The binder covers a surface of a cupin from Actinomycetes where helices present hydrophobic side chains and neighboring loops offer backbone groups and charged residues.

Target sequence: MTTTAPVFRSATDDVVGNERASMHLLFDASDTAGALSSLEVRLDAGVDGAAPHFHRQSSEMFYVIEGGLRLMAGDEIVTVEAGAAVSIPRLMPHAFGAVPDAAARVLIVLTPGVERFEYFRLLSRIQAGEATFEELAAAQEPYDNHFVDAPAWWSDRQSSRG

Starting minibinder, 88 residues: GKFFILSDDLSPEEKRELMKEIVRVMYRMFEEGLAKLGDEPEEDRARKRRFADELIKLLRETYEAGDWQGFKLYLELAVYFYFLLFGN

Predicted complex (target, then binder):
Amino acid sequence: MTTTAPVFRSATDDVVGNERASMHLLFDASDTAGALSSLEVRLDAGVDGAAPHFHRQSSEMFYVIEGGLRLMAGDEIVTVEAGAAVSIPRLMPHAFGAVPDAAARVLIVLTPGVERFEYFRLLSRIQAGEATFEELAAAQEPYDNHFVDAPAWWSDRQSSRG
Amino acid sequence: GKFFILSDDLSPEEKRELMKEIVRVMYRMFEEGLAKLGDEPEEDRARKRRFADELIKLLRETYEAGDWQGFKLYLELAVYFYFLLFGN
Repeated sequence: MTTTAPVFRSATDDVVGNERASMHLLFDASDTAGALSSLEVRLDAGVDGAAPHFHRQSSEMFYVIEGGLRLMAGDEIVTVEAGAAVSIPRLMPHAFGAVPDAAARVLIVLTPGVERFEYFRLLSRIQAGEATFEELAAAQEPYDNHFVDAPAWWSDRQSSRG
Repeated sequence: GKFFILSDDLSPEEKRELMKEIVRVMYRMFEEGLAKLGDEPEEDRARKRRFADELIKLLRETYEAGDWQGFKLYLELAVYFYFLLFGN
């Protein structure tokens, strides 16, 4: 069922994660009749965000609100500073984390949207010991999140440590 | 810190030997990470221990079953959670 009404999110609703890495869940696909889904990610300096993965259904846009984001986009690993943006097409592997010397705040938008807030809540329950890695493995296909092998990314994260 | 390249073109024996080495390396990495936890609350250290033990168990089980695709998936999860728990 599509909706024609706007959906409002306050600055404090639907936040998951911890003090080092958190997500403010803004709009799930059902909130926008499938047009988009979005979240804001906050990462302390040097903290990893998403591991290498791709989406089959959606393009993903990153806009860096504050700080600096290290980002893998296909074969490229770049630093994206505040005010800059990156667009990731469907099927392209990507990963991100905060640069070693600054925290990052990043707005992420997926188009079309994928209903994924329960995936992020599953991640939180796993961290709390309340769900299993088998459940996470089984969640990849339904939530359109597909982990990939990306040795260059992990090598980059290791080399950035002092 | 060594990374691994998991080619589907490897022979079954090469895959088996690679999986064996990966389990050994990942076990060592998790144990080293746990040893560095310092003054974190005991509840948090115990939770991180349970994560590490479960991920290593899944790697061993898929290795012992010869489940190459399952092993690859759990390796990606193990690397991801290693950095989430002990990175930075």

All structures and binding effects here are computed predictions, with nothing measured experimentally. Each trial modifies the current lead, initially the starting design. Positions refer to the binder, while names such as F133 refer to the target.

## Trial 1

Q: F to R at position 3 alters a loop contact with P151 and S155, and F to L at position 83 alters a helix 3 contact with W154, Q158 and R161. Is predicted binding stronger, weaker or unchanged?

A: Much weaker. No reliable bound arrangement emerges. Lost aromatic packing is a plausible cause, but the replacements are not separated here.

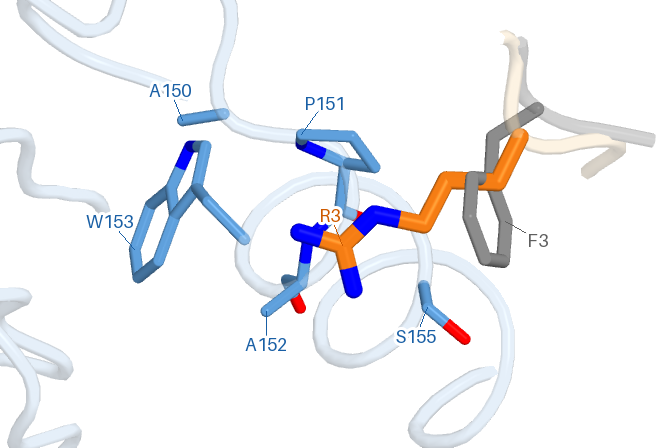
F to R at position 3, overlaid on the earlier pose near P151 and S155, with the old side chain gray, the new orange and target residues blue. Throughout, dashed lines are the polar contacts of just the one model drawn; a bond that most other predictions lack is treated as absent in the text.

## Trial 2

Q: F to K at position 4, a loop site grazing D149 and P151, accompanies F to W at position 83, against W154, Q158 and R161. Where does predicted binding stand relative to the current lead?

A: Far behind. The variant cannot be placed with confidence, so contacts offer no explanation.

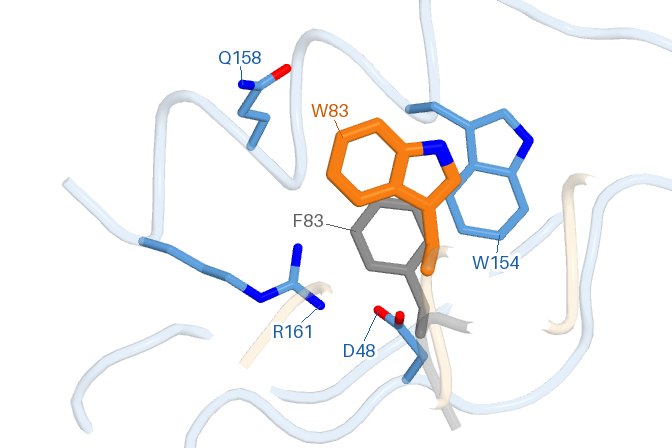
F to W at position 83, near D48, W154, Q158 and R161.

## Trial 3

Q: In helix 3, E to F at position 76 alters a contact with V148 and D149, and F to M at position 81 one with I126 and F133. True or false: predicted binding falls.

A: True. The bound arrangement becomes uncertain, and either replacement could be responsible.

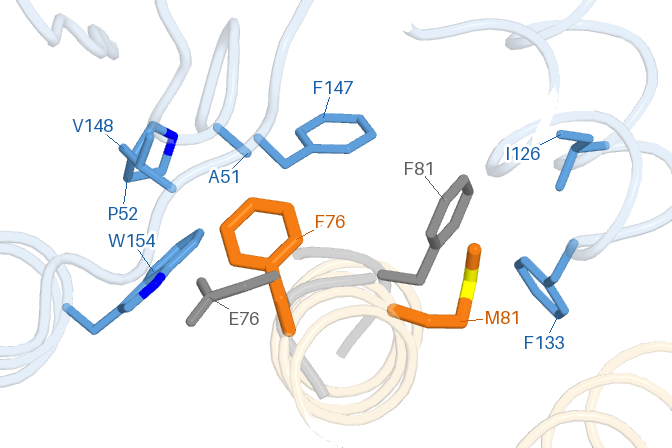
E to F at position 76 and F to M at position 81, near I126, F133, F147 and V148.

## Trial 4

Q: E to R at position 76 replaces a glutamate lying against V148 and the similarly negative D149. What is the predicted verdict?

A: Strongly beneficial, and this becomes the current lead. Arginine keeps both contacts, forms a salt bridge with D149, and touches F147 while hydrogen bonding to its backbone. Position 83 also gains R157. Better charge matching and added contacts probably help in this particular design.

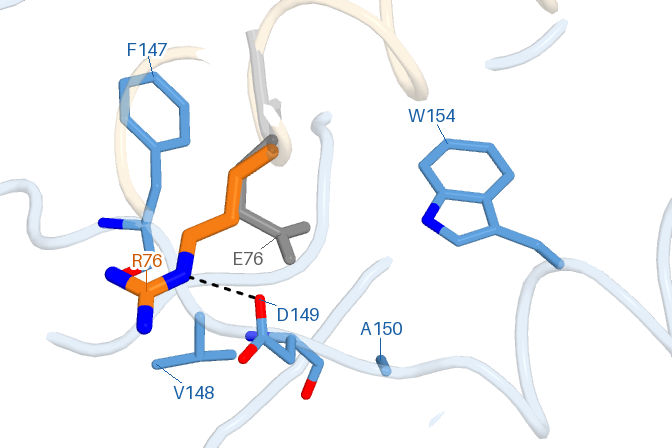
E to R at position 76, near F147, V148 and D149.

## Trial 5

Q: F to L at position 83, alone this time, removes a ring resting on W154, R157 and Q158. Is the expected result a stronger binder, a weaker one or no change?

A: A much weaker one. Leucine retains only W154, and contacts shift elsewhere, with position 58 losing F133. Leucine may be too short to reach the polar residues beyond W154.

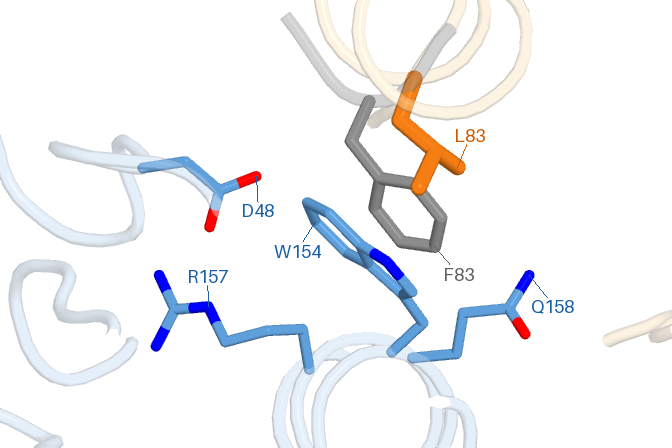
F to L at position 83, near W154, R157 and Q158.

## Trial 6

Q: L to Q at position 84 changes a helix 3 residue that brushes D48 and Q127. How does predicted binding compare with the current lead?

A: About level, so leucine stays. Glutamine brushes the same residues and R20, while position 83 loses R157. Such marginal contact probably makes polarity unimportant.

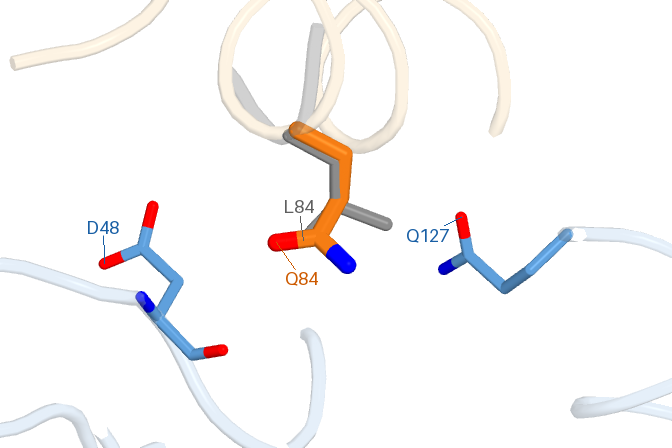
L to Q at position 84, near D48 and Q127.

## Trial 7

Q: In helix 2, F to Y at position 51 alters packing against I126, Q127 and F133, and L to A at position 58 alters packing against F133 and E134. True or false: the variant is predicted to bind less well.

A: True, by a wide margin. Tyrosine trades Q127 for G129 and hydrogen bonds to the backbones of I126 and G129, while alanine makes no lasting contact. Burying a hydroxyl or losing leucine's packing could explain the drop.

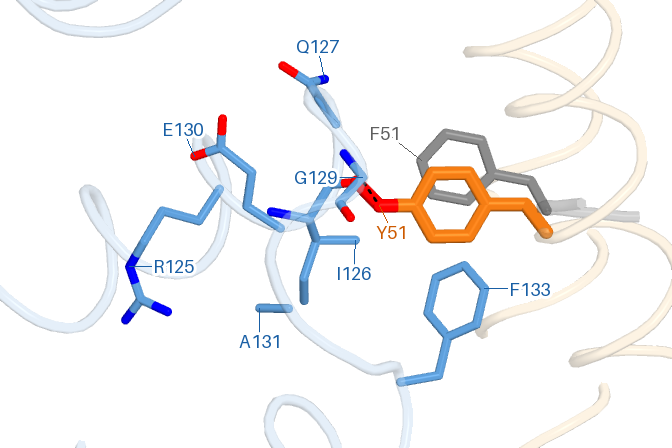
F to Y at position 51, near I126, Q127, G129 and F133.

## Trial 8

Q: N to H at position 88 changes the binder's last residue, which rests on V47. What verdict is predicted?

A: Neutral, so asparagine stays. Histidine meets G46 instead, probably an easy exchange for a chain end.

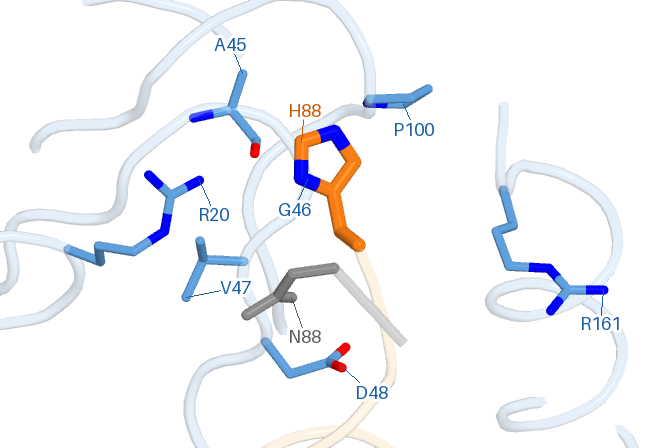
N to H at position 88, near G46 and V47.

## Trial 9

Q: L to Y at position 75 changes a helix 3 residue with no consistent target contact. Does modelled binding strengthen, weaken or hold?

A: It strengthens greatly, giving a new current lead. Tyrosine only grazes D149, but the backbone at position 6 gains a hydrogen bond to that residue, while position 88 loses V47. The benefit may be indirect, through settling the binder's opening loop.

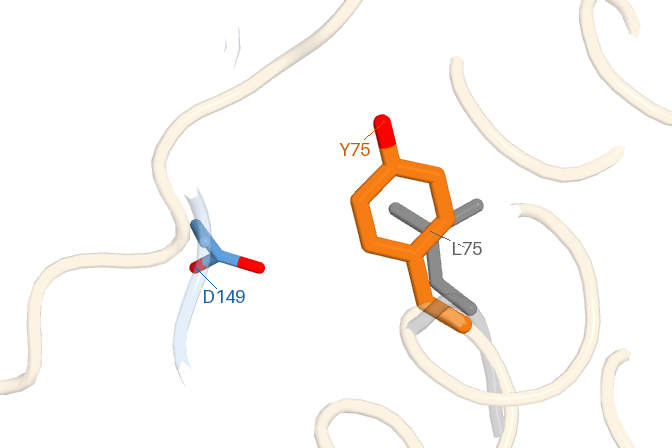
L to Y at position 75, near D149.

## Trial 10

Q: F to L at position 51, against I126, Q127 and F133, comes with L to I at position 77, in helix 3 against L136 and F147. Where does predicted binding stand?

A: Ahead, and both replacements join the current lead. Leucine gives up I126, while isoleucine adds F133 and A137. Position 47 gains A128 and a hydrogen bond to the Q127 backbone. The hydrophobic surfaces may fit better, though neither replacement can be credited alone.

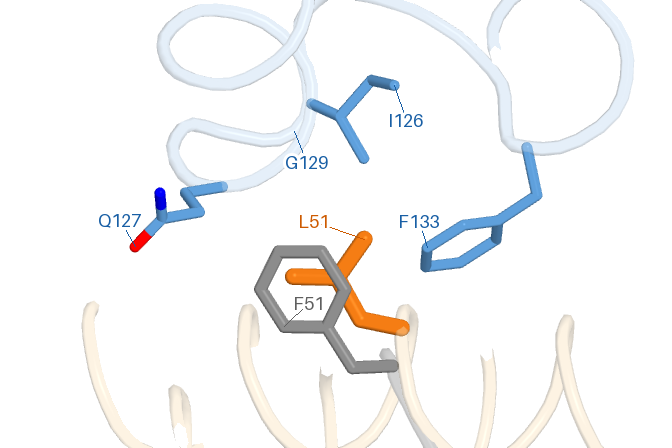
F to L at position 51, near I126, Q127 and F133.

## Trial 11

Q: I to F at position 77 enlarges a residue touching F133, L136, A137 and F147. True or false: expected binding declines.

A: False; it is about equal, and isoleucine stays. Phenylalanine keeps those contacts and adds Q140, suggesting room for different hydrophobic shapes.

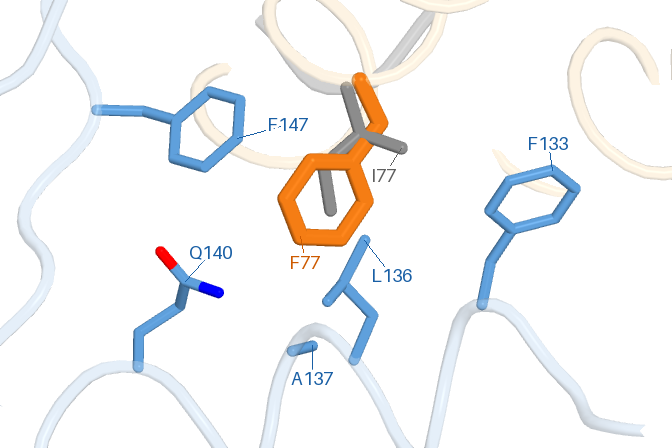
I to F at position 77, near F133, L136, Q140 and F147.

## Trial 12

Q: L to H at position 58 puts a polar ring where leucine meets F133 and E134. What is the computed verdict?

A: Neutral, so leucine stays. Histidine keeps only E134, but position 54 gains a hydrogen bond to the F133 backbone, which may compensate.

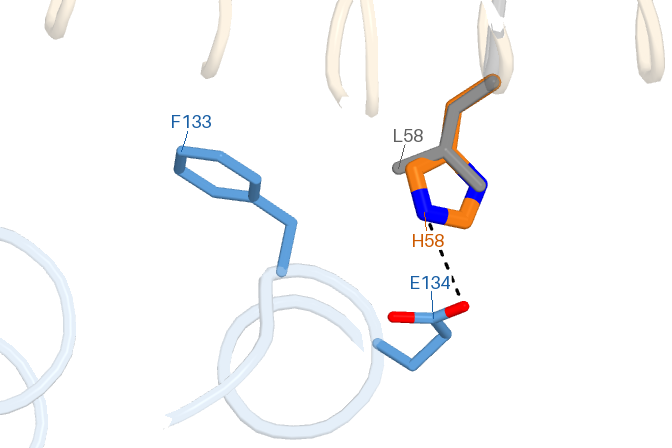
L to H at position 58, near F133 and E134.

## Trial 13

Q: E to F at position 54 replaces a helix 2 glutamate touching F133 near the negative E134. Is predicted binding stronger, weaker or unchanged?

A: Essentially unchanged, so glutamate stays. Phenylalanine still touches F133 and removes the like-charge pairing, which apparently costs little.

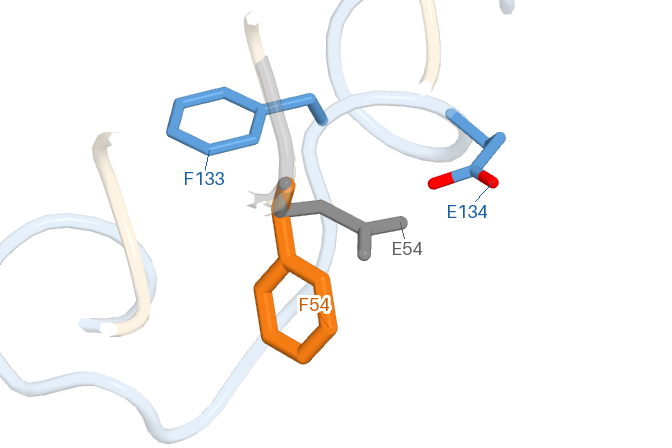
E to F at position 54, near F133 and E134.

## Trial 14

Q: F to E at position 83 replaces a ring now contacting D48, W154, R157, Q158 and R161. Where does modelled binding fall relative to the current lead?

A: About level, and phenylalanine stays. Glutamate keeps W154 and hydrogen bonds to Q158, perhaps offsetting lost packing and the nearby negative D48.

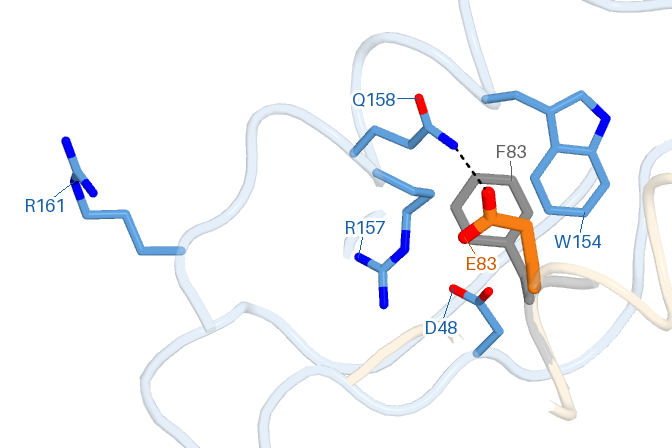
F to E at position 83, near D48, W154 and Q158.

## Trial 15

Q: F to K at position 4, grazing D149 and P151, accompanies N to D at position 88, grazing R20, A45, G46, V47 and R161. True or false: predicted binding suffers.

A: False; it holds about steady, and neither is kept. Both new residues touch only lightly, which may explain the tolerance. This hints that tryptophan causes the loss in trial 2, although the designs differ elsewhere.

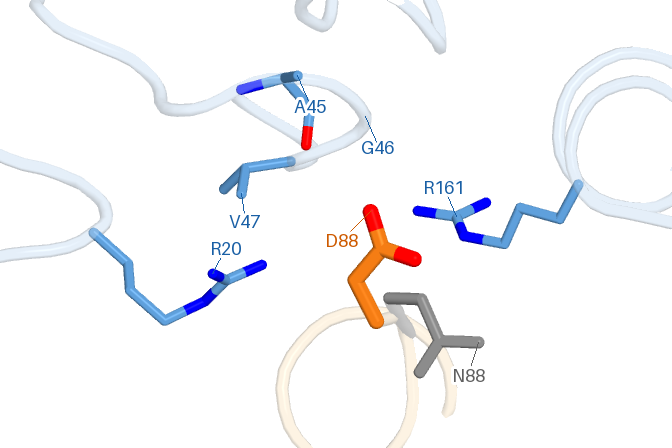
N to D at position 88, near R20, G46, V47 and R161.

## Trial 16

Q: R to E at position 76 replaces the arginine that touches V148, pairs with D149 and bonds to the F147 backbone. What is the predicted verdict?

A: Neutral, and arginine stays. Glutamate touches the same residues and hydrogen bonds to the D149 backbone despite their like charges. Contacts do not fully explain the contrast with trial 4; the replacements adopted since may reduce reliance on arginine.

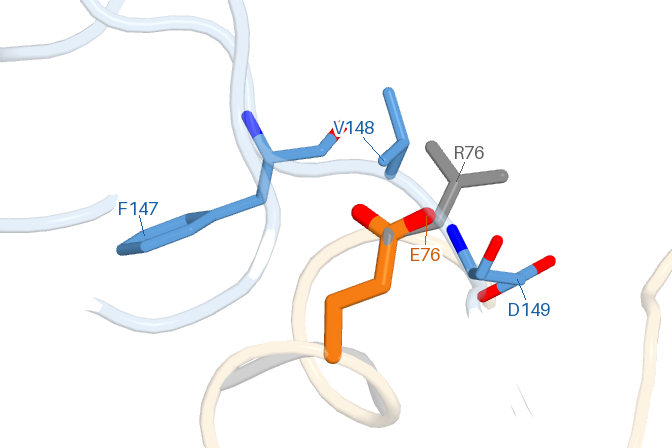
R to E at position 76, near F147, V148 and D149.

## Trial 17

Q: F to R at position 83 puts a positive charge where the ring meets D48, W154, R157, Q158 and R161. Is expected binding stronger, weaker or unchanged?

A: Roughly unchanged, so phenylalanine stays. Arginine keeps W154 and R157 and forms a salt bridge with D48, possibly balanced by repulsion from R157 and R161.

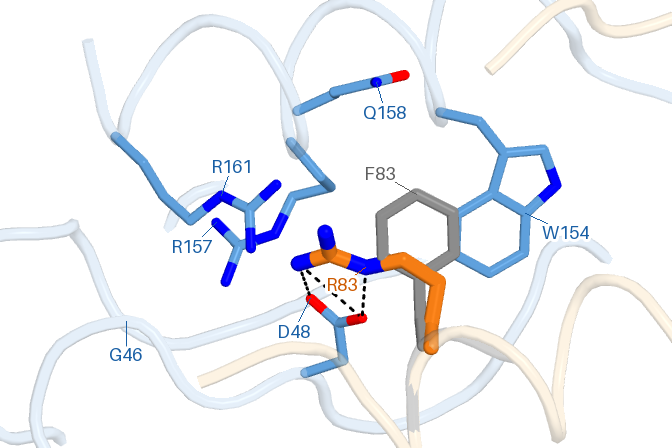
F to R at position 83, near D48, W154, R157 and R161.

## What the target favors

The best design overall comes from trial 10 and is predicted to bind far better than the start. It carries F to L at position 51, L to Y at position 75, E to R at position 76 and L to I at position 77.

Final sequence: GKFFILSDDLSPEEKRELMKEIVRVMYRMFEEGLAKLGDEPEEDRARKRRLADELIKLLRETYEAGDWQGFKLYYRIAVYFYFLLFGN

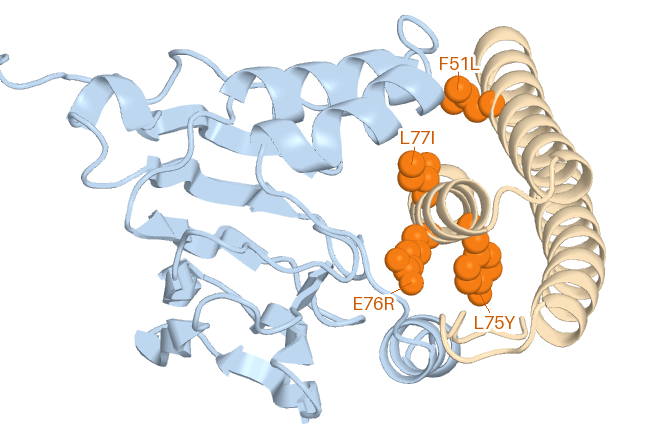
The final complex, with the target pale blue, the binder pale orange and side chains differing from the start as orange spheres.

The predictions favor hydrophobic side chains around F133, from positions 51, 55, 58, 77 and 81, including leucine at 51 paired with isoleucine at 77. Beside the loop from F147 to D149, they favor tyrosine at 75 and arginine at 76, although the best design tolerates glutamate at 76. Position 83 appears to need a side chain that touches W154 and reaches its polar neighbors, as phenylalanine, glutamate and arginine do. Positions 54, 84 and 88 tolerate the replacements tried.

The predictions argue against leucine at 83 and, with individual blame unresolved, against tyrosine at 51 with alanine at 58, phenylalanine at 76 with methionine at 81, and lysine at 4 with tryptophan at 83.